# Side-chain swaps in an antibody Fv against Yersinia ClpX

The target is the ATP-dependent protease ATP-binding subunit ClpX from Yersinia.

Target sequence: MMAMNLDFVKYKVEELPPEPSCSFCKKPESEVRIITGPEVNICNECVGLCNEILDEEELVRKNIAITDIVSIQSALPDSYQPVDVAEAIYNAGYRKPKE

Starting Fv, numbered sequentially along each chain: VH: EVQLVESGGGLVQPGGSLRLSCAASGFSFQFYYMNWVRQAPGKGLEWVGEIGDKANDFTTHYAESVKGRFTISRDDSKNSLYLQMNSLKTEDTAVYYCARGGVAFLYGSRSSPIVQPWGQGTTVTVSS VL: DIVMTQTPLSLSVTPGQPASISCKSSQSLLDDDGNILLNWVLQKPGQSPQRLIYEVSNRDSGVPDRFSGSGSGTDFTLKISRVEAEDVGVYYCMQDLDGWTFGQGTKLEIK

Co-folded model of the target and the binder:
């Protein structure tokens, strides 16, 4: 077998390292900005989606609380005053969160 | 706020065609599977089909009752889901809903973690 | 196709009494990650469907704790510990392992 040696012309194509990709959505570094961790990678788009999902969860919790507060007001006698609403909200357990 | 709004319903003769649209807002539409579900008058819910996100190569799957006649597509730049209905039959008469599916990389990949929004529906009537 | 079979198809309940709906799947709903992809969906009169329970027993946010789901293998149950007037509607079990498939629906009415 005769092998033509191309060392003096050009280097033979070698297997290139795989480009980094997102471990979540599988998009390559050419499409997204990759943040590399010790065992996983995550891209900027997946970070954004994760934050959106967390915000959606908080919005649901907020809407549940608002519906409850409206129900508290609706359950008061027709002669209620603003302080009665505030007291009923407080008695239901609503508190300002720690700063 | 997450919203899905269907449009394009109407009256069509058997053998005709109709294209439904679903406009999505308030979420990153491009990462979600999307579904079409229909409900014939006085009947239960029937799944029509699904379309995956880009990460799943926009793969589509259809109920046997519509395979070959219906085509689901999406345009992520317009946050829109479409249902092309061809060779319509009287049994295709229904309210058509779009519904948000899951994201593949989340735990329980087909189930949404908190909310599974559905649109209000659009009515398709197939009648001579 | 995975077939979902509900019983009963209609249920009339006195307010404050419990209700129970059974659902059987024609095959396992277990995914590769060990999750069981069985959901419960409610359609109230004149409204779009809304999911109540996902993955057998997890309540969606805002769903009252009087709703509970259970089951294993191919047999699943939705229970309402004390039925209220706002619970009327049609309840569907639904699988989302291979496309979506709905049961026939169970219409819940108040006596």
């Amino acid at each position: 077998m005769m092998a033509m040696n191309l060392d003096f012309v050009k280097y033979k194509v070698e297997e290139l390292p795989p480009e980094p990709s997102c471990s979540f959505c599988k998009k390559p570094e050419s499409e997204v900005r990759i943040i590399t961790g010790p065992e996983v990678n995550i891209c900027n788009e997946c970070v954004g989606l994760c934050n959106e999902i967390l915000d959606e969860e908080e919005l649901v919790r907020k809407n549940i609380a608002i519906t409850d507060i409206v129900s508290i007001q609706s359950a008061l006698p027709d002669s209620y005053q603003p302080v009665d609403v505030a007291e009923a909200i407080y008695n239901a357990g609503y508190r300002k969160p720690k700063e | 706020e997450v919203q899905l709004v269907e449009s394009g319903g109407g009256l069509v003769q058997p053998g005709g065609s109709l294209r439904l649209s679903c406009a999505a807002s308030g979420f990153s539409f491009q990462f979600y599977y999307m579904n079409w579900v229909r409900q014939a008058p006085g009947k239960g819910l029937e799944w029509v089909g699904e379309i995956g996100d880009k990460a799943n190569d926009f793969t589509t799957h259809y109920a046997e009752s519509v395979k070959g006649r219906f085509t689901i597509s999406r345009d992520d730049s317009k946050n829109s889901l479409y249902l092309q209905m061809n060779s319509l039959k009287t049994e295709d008469t229904a309210v058509y809903y779009c519904a948000r599916g899951g994201v593949a990389f989340l735990y329980g990949s087909r189930s949404s973690p908190i909310v599974q929004p559905w649109g209000q529906g659009t009515t398709v009537t197939v009648s001579s | 196709d995975i077939v979902m079979t509900q019983t009963p198809l209609s249920l009339s309940v006195t307010p404050g009494q419990p209700a129970s709906i059974s659902c059987k799947s024609s095959q396992s709903l277990l995914d590769d990650d060990g999750n069981i992809l069985l959901n419960w969906v409610l359609q109230k009169p004149g409204q779009s469907p809304q999911r109540l329970i996902y993955e057998v027993s997890n309540r969606d946010s805002g769903v009252p704790d009087r709703f509970s789901g259970s089951g294993s293998g191919t047999d699943f149950t939705l229970k309402i510990s004390r039925v209220e007037a706002e619970d009327v509607g049609v309840y569907y079990c639904m699988q989302d392992l291979d496309g979506w498939t709905f049961g026939q629906g169970t219409k819940l009415e108040i006596k």

All structures and binding effects described here are computed predictions, not laboratory measurements.

## VH Tyr32 to Arg and VH Phe105 to Asp

In the starting design, VH Tyr32 rests on target Leu49, and VH Phe105 on target Phe24, Cys46 and Leu49. Predicted affinity worsens with these swaps. The candidate cannot be placed reliably on the target, probably because charges suit this nonpolar patch poorly.

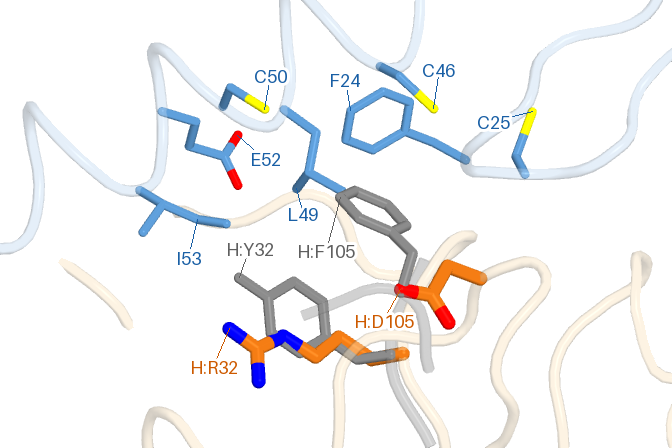
VH Tyr32 to Arg and VH Phe105 to Asp are overlaid on the earlier pose, old side chains gray and new orange, with target residues including Phe24 and Leu49 in blue. Throughout, dashed lines are the polar contacts of just the one model drawn; the text counts only contacts that most of the models share.

## VH Gly102 to Tyr

VH Gly102, in CDR-H3, makes no lasting target contact. Modelled binding improves, and this candidate becomes the current lead. The tyrosine makes none either, but VH Leu106, Pro113 and Val115 gain contacts with target Leu49, Glu57 and Val60, respectively. Replacing a flexible glycine may settle the loop.

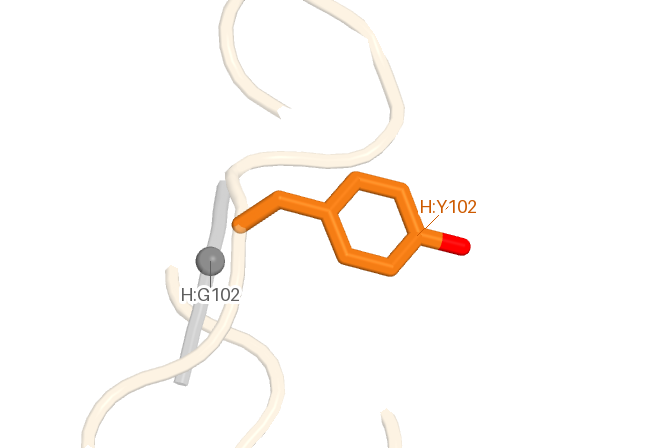
VH Gly102 to Tyr is shown, with no target residue close enough to draw.

## VH Gly108 to Leu and VH Val115 to Leu

VH Gly108 has no consistent partner, while VH Val115 touches target Val60. The predicted change in binding is negligible, and neither swap is kept. VH Leu108 reaches target Ile53 and Leu54, but VH Leu115 loses contact, so the effects may cancel.

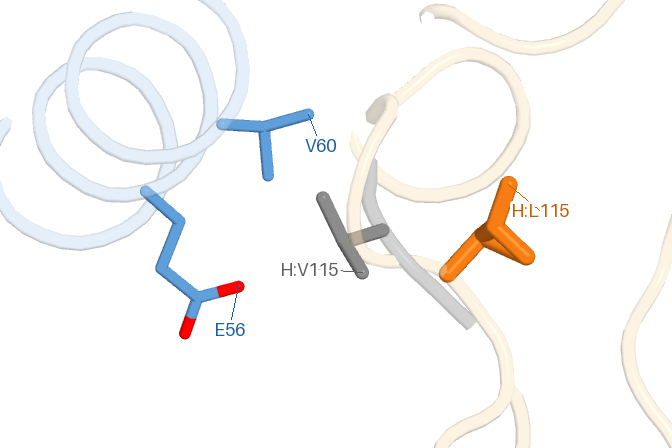
VH Val115 to Leu appears beside target Glu56 and Val60.

## VH Leu106 to Ile

VH Leu106 lies against target Phe24 and Leu49. Predicted affinity falls below that of the current lead. The isoleucine meets target Ile53 instead and the binder shifts, perhaps because branching nearer the backbone alters the loop's fit.

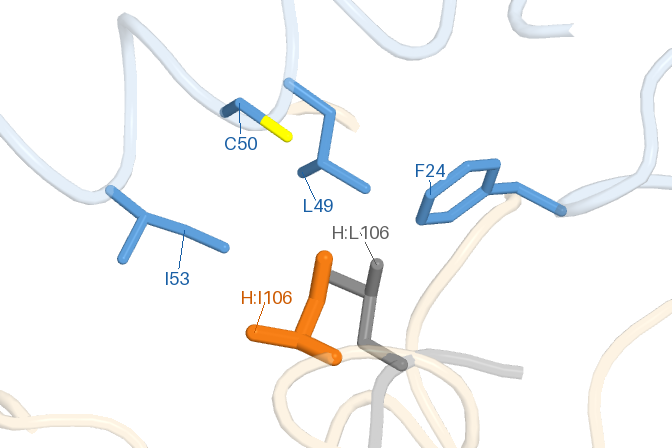
VH Leu106 to Ile is shown with target Phe24, Leu49 and Ile53.

## VH Lys54 to Arg and VH Val115 to Leu

In the current lead, VH Lys54 of CDR-H2 lacks a stable contact, and VH Val115 touches target Val60. Modelled binding improves, and both swaps carry forward.

VH Arg54 forms a salt bridge with target Glu31, despite the nearby positive charge of target Lys27. VH Leu115 keeps the Val60 contact and adds a backbone hydrogen bond to target Glu56, while VH Gln30 and Phe31 also gain contacts. Either swap could be responsible.

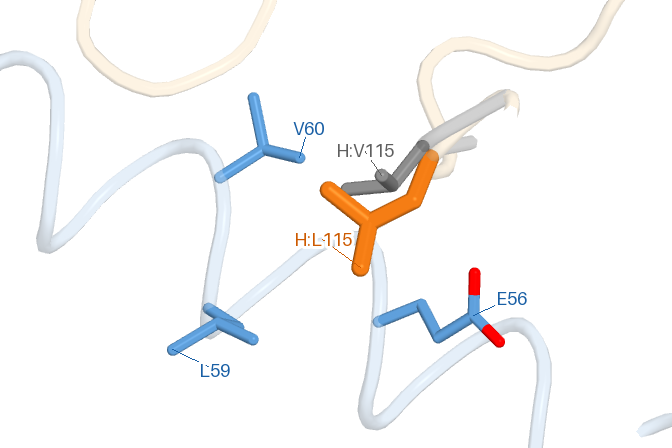
VH Val115 to Leu appears near target Glu56, Leu59 and Val60, with the old binder overlaid on the new pose.

## VH Gln30 to Glu, VH Asp57 to Glu, VH Phe105 to His and VL Ile36 to Thr

VH Gln30 hydrogen-bonds to target Lys27 and Glu45, and VH Phe105 covers target Phe24, Cys46 and Leu49. The other two residues have no regular partners. The predicted change in binding is a large decrease.

VH Glu30 pairs with target Lys27 but sits near the negative Glu45, and VH His105 touches only target Phe24 and Cys25. Repulsion and reduced nonpolar packing may both contribute.

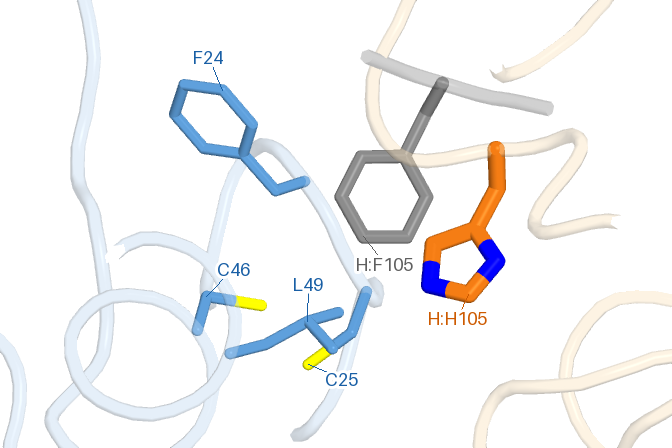
VH Phe105 to His is shown with target Phe24, Cys25, Cys46 and Leu49.

## VH Leu106 to Ile and VH Ile114 to Gln

VH Leu106 now contacts target Ile53, and VH Ile114 lies against target Glu56. Predicted affinity improves, making this candidate the current lead.

VH Ile106 meets target Phe24, while VH Gln114 rests on target Ile53 and hydrogen-bonds to Glu56. An amide plausibly suits that acidic neighbor better. VH Leu106 to Ile alone fares worse, which points toward the glutamine, although the background has also changed.

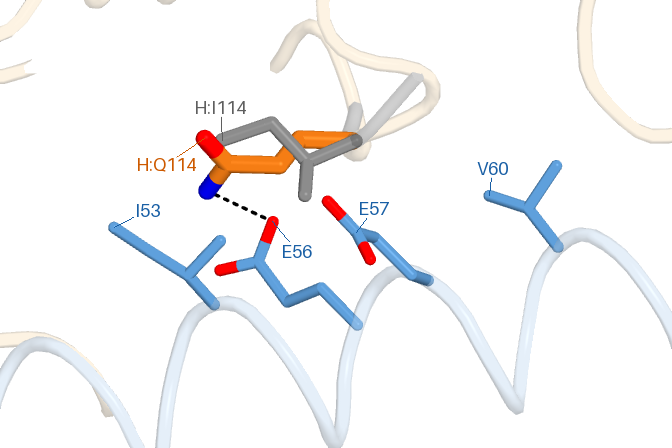
VH Ile114 to Gln appears beside target Ile53, Glu56 and Glu57.

## VH Phe27 to His, VH Phe31 to Lys, VH Pro113 to Asn and VH Gln114 to Ala

VH Phe27 grazes target Glu52 and Glu56, and VH Phe31 covers target Cys25, Glu45, Cys46 and Leu49. VH Pro113 touches target Glu57 and Val60, and VH Gln114 engages target Ile53 and Glu56. Modelled binding worsens sharply. No dependable complex emerges, possibly because several packing side chains disappear together.

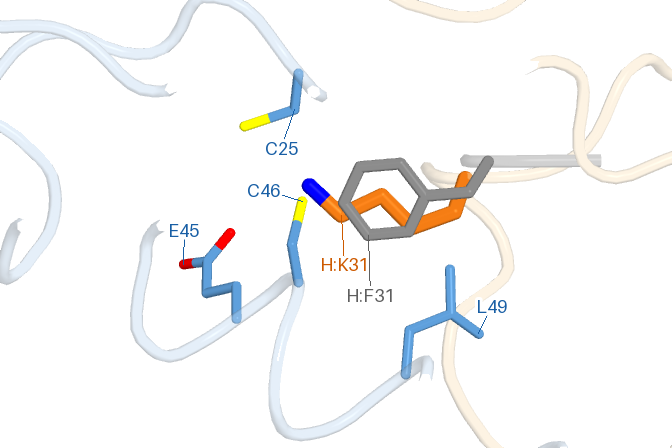
VH Phe31 to Lys is shown with target Cys25, Glu45, Cys46 and Leu49.

## VH Arg110 to Gly

VH Arg110, in CDR-H3, has no persistent target contact. The computed change in binding is a decrease. Glycine has none either, but VH Phe105 loses target Cys25 and VH Gln114 loses its hydrogen bond to target Glu56. Added flexibility may loosen the loop.

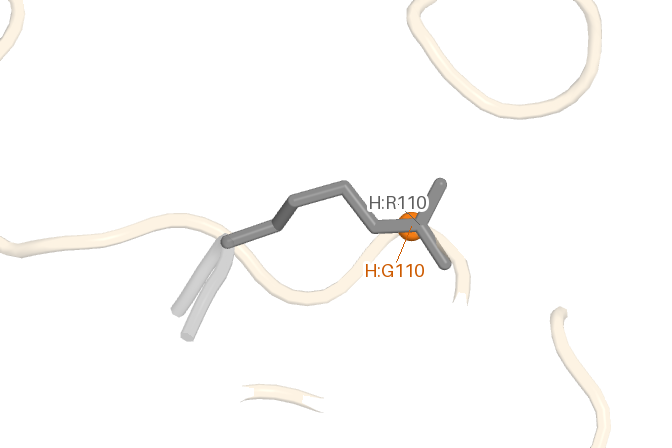
VH Arg110 to Gly is shown with the old binder overlaid on the new pose and no target residue in range.

## VH Val103 to Ile and VH Gln114 to Ile

VH Val103 touches target Leu49, and VH Gln114 engages target Ile53 and Glu56. Predicted affinity worsens. VH Ile103 adds target Ile53, but VH Ile114 moves to target Glu57 and Val60. VH positions 114 and 115 both lose their hydrogen bonds to target Glu56, which may outweigh the new packing.

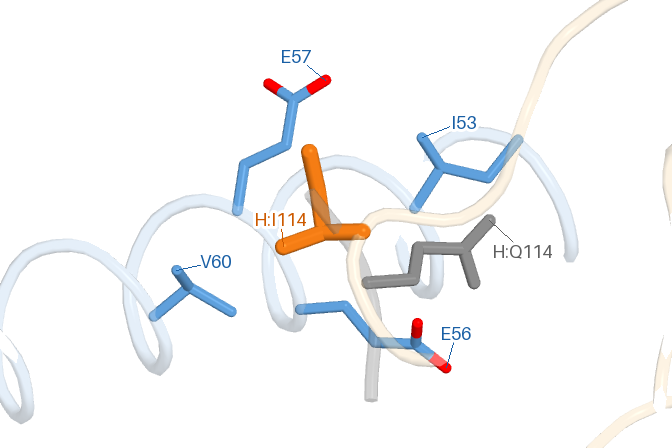
VH Gln114 to Ile appears with target Ile53, Glu56, Glu57 and Val60.

## VH Phe58 to Tyr, VH Gly108 to Leu, VL Ser61 to Asn and VL Gly99 to Leu

Of these, only VL Ser61 in CDR-L2 holds steady contacts, touching target Val60 and hydrogen-bonding to Asn63. Modelled binding improves, and all four swaps enter the current lead.

VL Asn61 keeps those contacts and adds packing against target Asn63, VH Leu108 reaches target Ile53, and the other two remain unengaged. Elsewhere, VH Pro113 gains target Arg61 and VL Arg59 gains target Ile64. Broader helix coverage may explain the gain, though no swap is isolated.

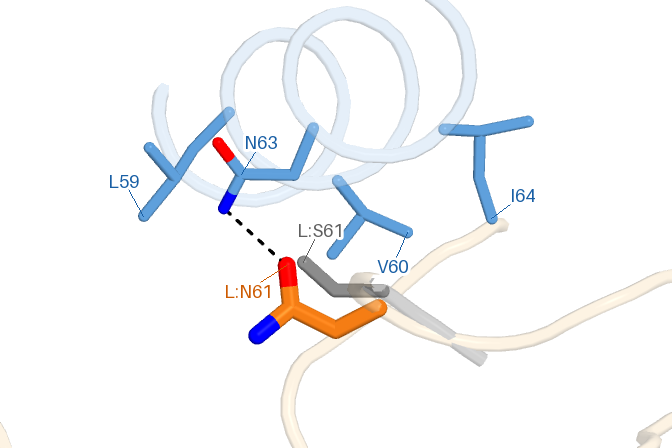
VL Ser61 to Asn is shown with target Val60, Asn63 and Ile64.

## VH Arg54 to Asp and VH Phe105 to Lys

VH Arg54 pairs with target Glu31, and VH Phe105 covers target Phe24, Cys25, Cys46 and Leu49. The predicted change in binding is a decrease. The salt bridge disappears, VH Lys105 retains only target Cys25, and VH Gln30 loses its hydrogen bonds. Both new charges probably mismatch their surroundings.

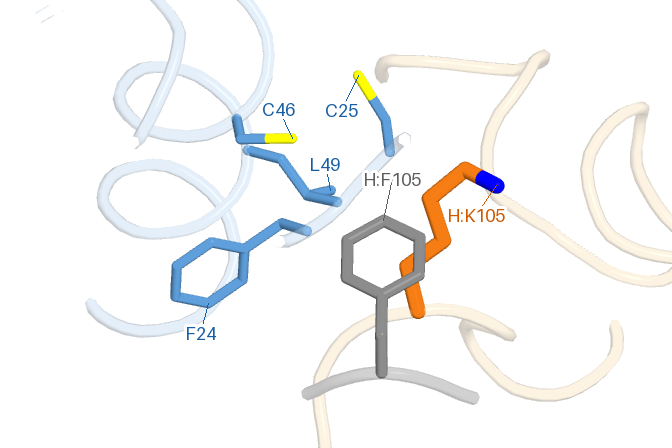
VH Phe105 to Lys appears beside target Phe24, Cys25, Cys46 and Leu49.

## VH Ser28 to Lys and VH Pro113 to Arg

VH Ser28 hydrogen-bonds to target Glu52 through backbone and side chain, while VH Pro113 rests on target Glu57, Val60 and Arg61. Predicted affinity worsens.

VH Lys28 lies along target Gly48, Leu49 and Glu52, keeping only the backbone bond. VH Arg113 trades packing for a salt bridge with target Glu57. Complementary charge apparently cannot replace the smaller residues' fit.

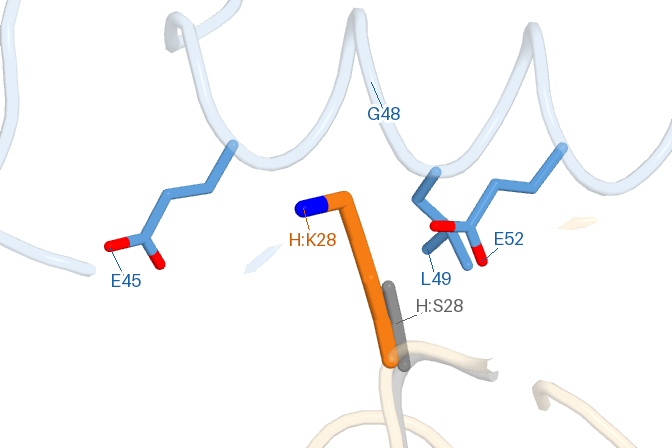
VH Ser28 to Lys is shown with target Gly48, Leu49 and Glu52.

## VH Leu115 to Asn

VH Leu115 sits against target Glu56 and Val60, its backbone bonded to Glu56. This single swap makes modelled binding much worse. Asparagine only brushes those residues, and VH Gln114 loses its bond to the backbone of target Ile53. A nonpolar side chain here likely anchors the loop.

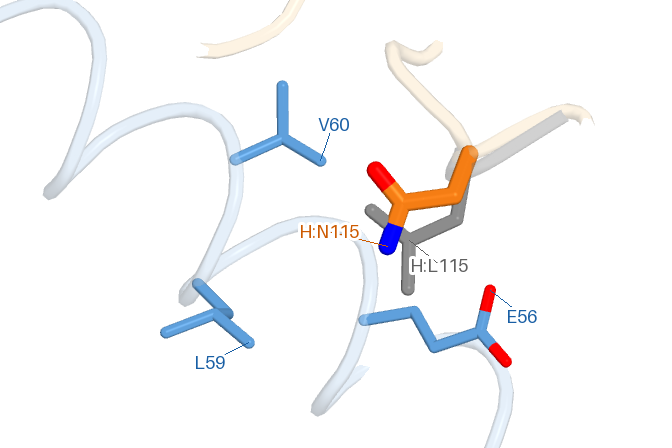
VH Leu115 to Asn appears beside target Glu56, Leu59 and Val60.

## VH Arg54 to Lys, VH Arg100 to Leu, VH Leu108 to Tyr and VH Pro113 to Val

VH Arg54 and Arg100 form salt bridges with target Glu31 and Glu56, respectively. VH Leu108 touches target Ile53, and VH Pro113 meets target Glu57, Val60 and Arg61. The computed change in binding is a large decrease. The candidate's placement is uncertain, so contacts cannot identify the cause.

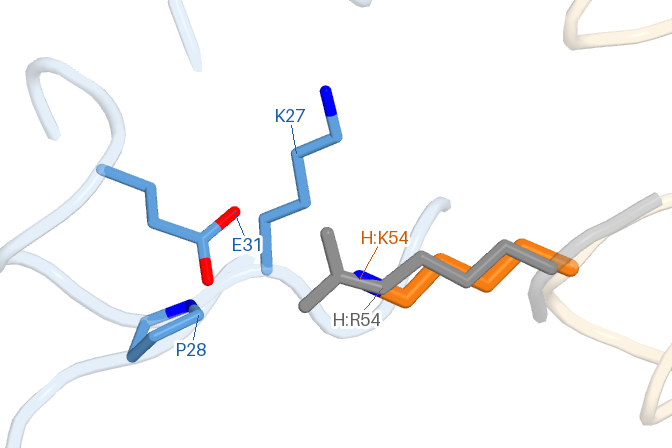
VH Arg54 to Lys is overlaid on the earlier pose near target Lys27, Pro28 and Glu31.

## VH Leu108 to Glu and VL Asn61 to Tyr

VH Leu108 contacts target Ile53, and VL Asn61 engages target Val60 and Asn63. Predicted affinity is roughly maintained, and the current lead stays. VH Glu108 scarcely reaches target Ile53, while VL Tyr61 gives up a hydrogen bond but spreads across target Leu59, Val60 and Asn63. Gains and losses may balance.

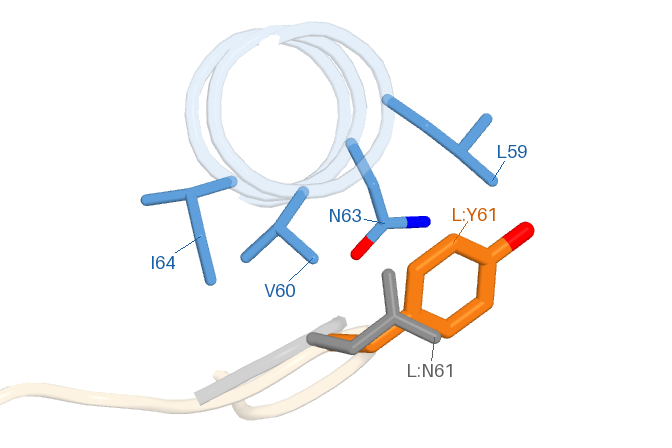
VL Asn61 to Tyr is shown with target Leu59, Val60 and Asn63.

## VH Val103 to Ile and VL Asp60 to Tyr

VH Val103 rests on target Leu49, and VL Asp60 skims target Val60 and Ile64. Modelled binding worsens. VH Ile103 keeps its contact, but VL Tyr60 finds no partner. VL Arg59 loses target Ile64 and its salt bridge with Asp68, and VH Leu115 loses target Val60, suggesting an indirect cost.

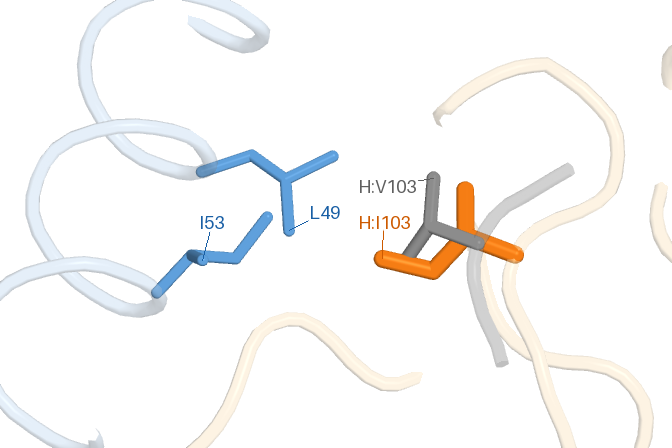
VH Val103 to Ile appears beside target Leu49 and Ile53.

## The final design

The best design carries VH Lys54 to Arg, Phe58 to Tyr, Gly102 to Tyr, Leu106 to Ile, Gly108 to Leu, Ile114 to Gln and Val115 to Leu, plus VL Ser61 to Asn and Gly99 to Leu. Its predicted binding is far better than the starting design's, with moderate confidence in the interface.

Final sequence: VH: EVQLVESGGGLVQPGGSLRLSCAASGFSFQFYYMNWVRQAPGKGLEWVGEIGDRANDYTTHYAESVKGRFTISRDDSKNSLYLQMNSLKTEDTAVYYCARGYVAFIYLSRSSPQLQPWGQGTTVTVSS VL: DIVMTQTPLSLSVTPGQPASISCKSSQSLLDDDGNILLNWVLQKPGQSPQRLIYEVSNRDNGVPDRFSGSGSGTDFTLKISRVEAEDVGVYYCMQDLDLWTFGQGTKLEIK

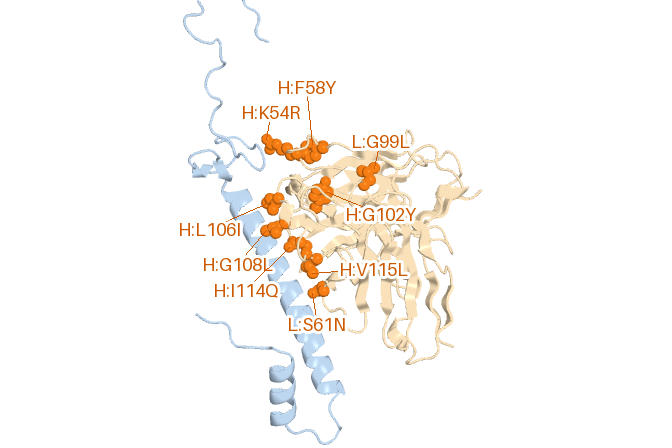
The final complex shows the target in pale blue and the binder in pale orange, with changed side chains as orange spheres.

## What the predictions favor

The predictions favor nonpolar cover over target Phe24, Cys25, Cys46, Leu49 and Ile53, supplied by aromatics at VH 31, 32 and 105 and aliphatic residues at VH 103 and 106. Around target Val60, they favor VH Pro113 and Leu115, with the leucine supported by a single swap.

The preferred polar pairings join VH Ser28 to target Glu52, VH Gln30 to target Lys27 and Glu45, and VH Gln114 to target Glu56 or the Ile53 backbone. Arginines at VH 54, VH 100 and VL 59 meet target Glu31, Glu56 and Asp68, respectively. VH 108 and VL 61 appear more tolerant.

The predictions disfavor asparagine at VH 115 and glycine at VH 102 or 110, although the latter two positions lack steady target contacts. Combined swaps also argue, less directly, against charged or polar replacements for the interface aromatics, and against trading close-fitting small residues for long, positive ones.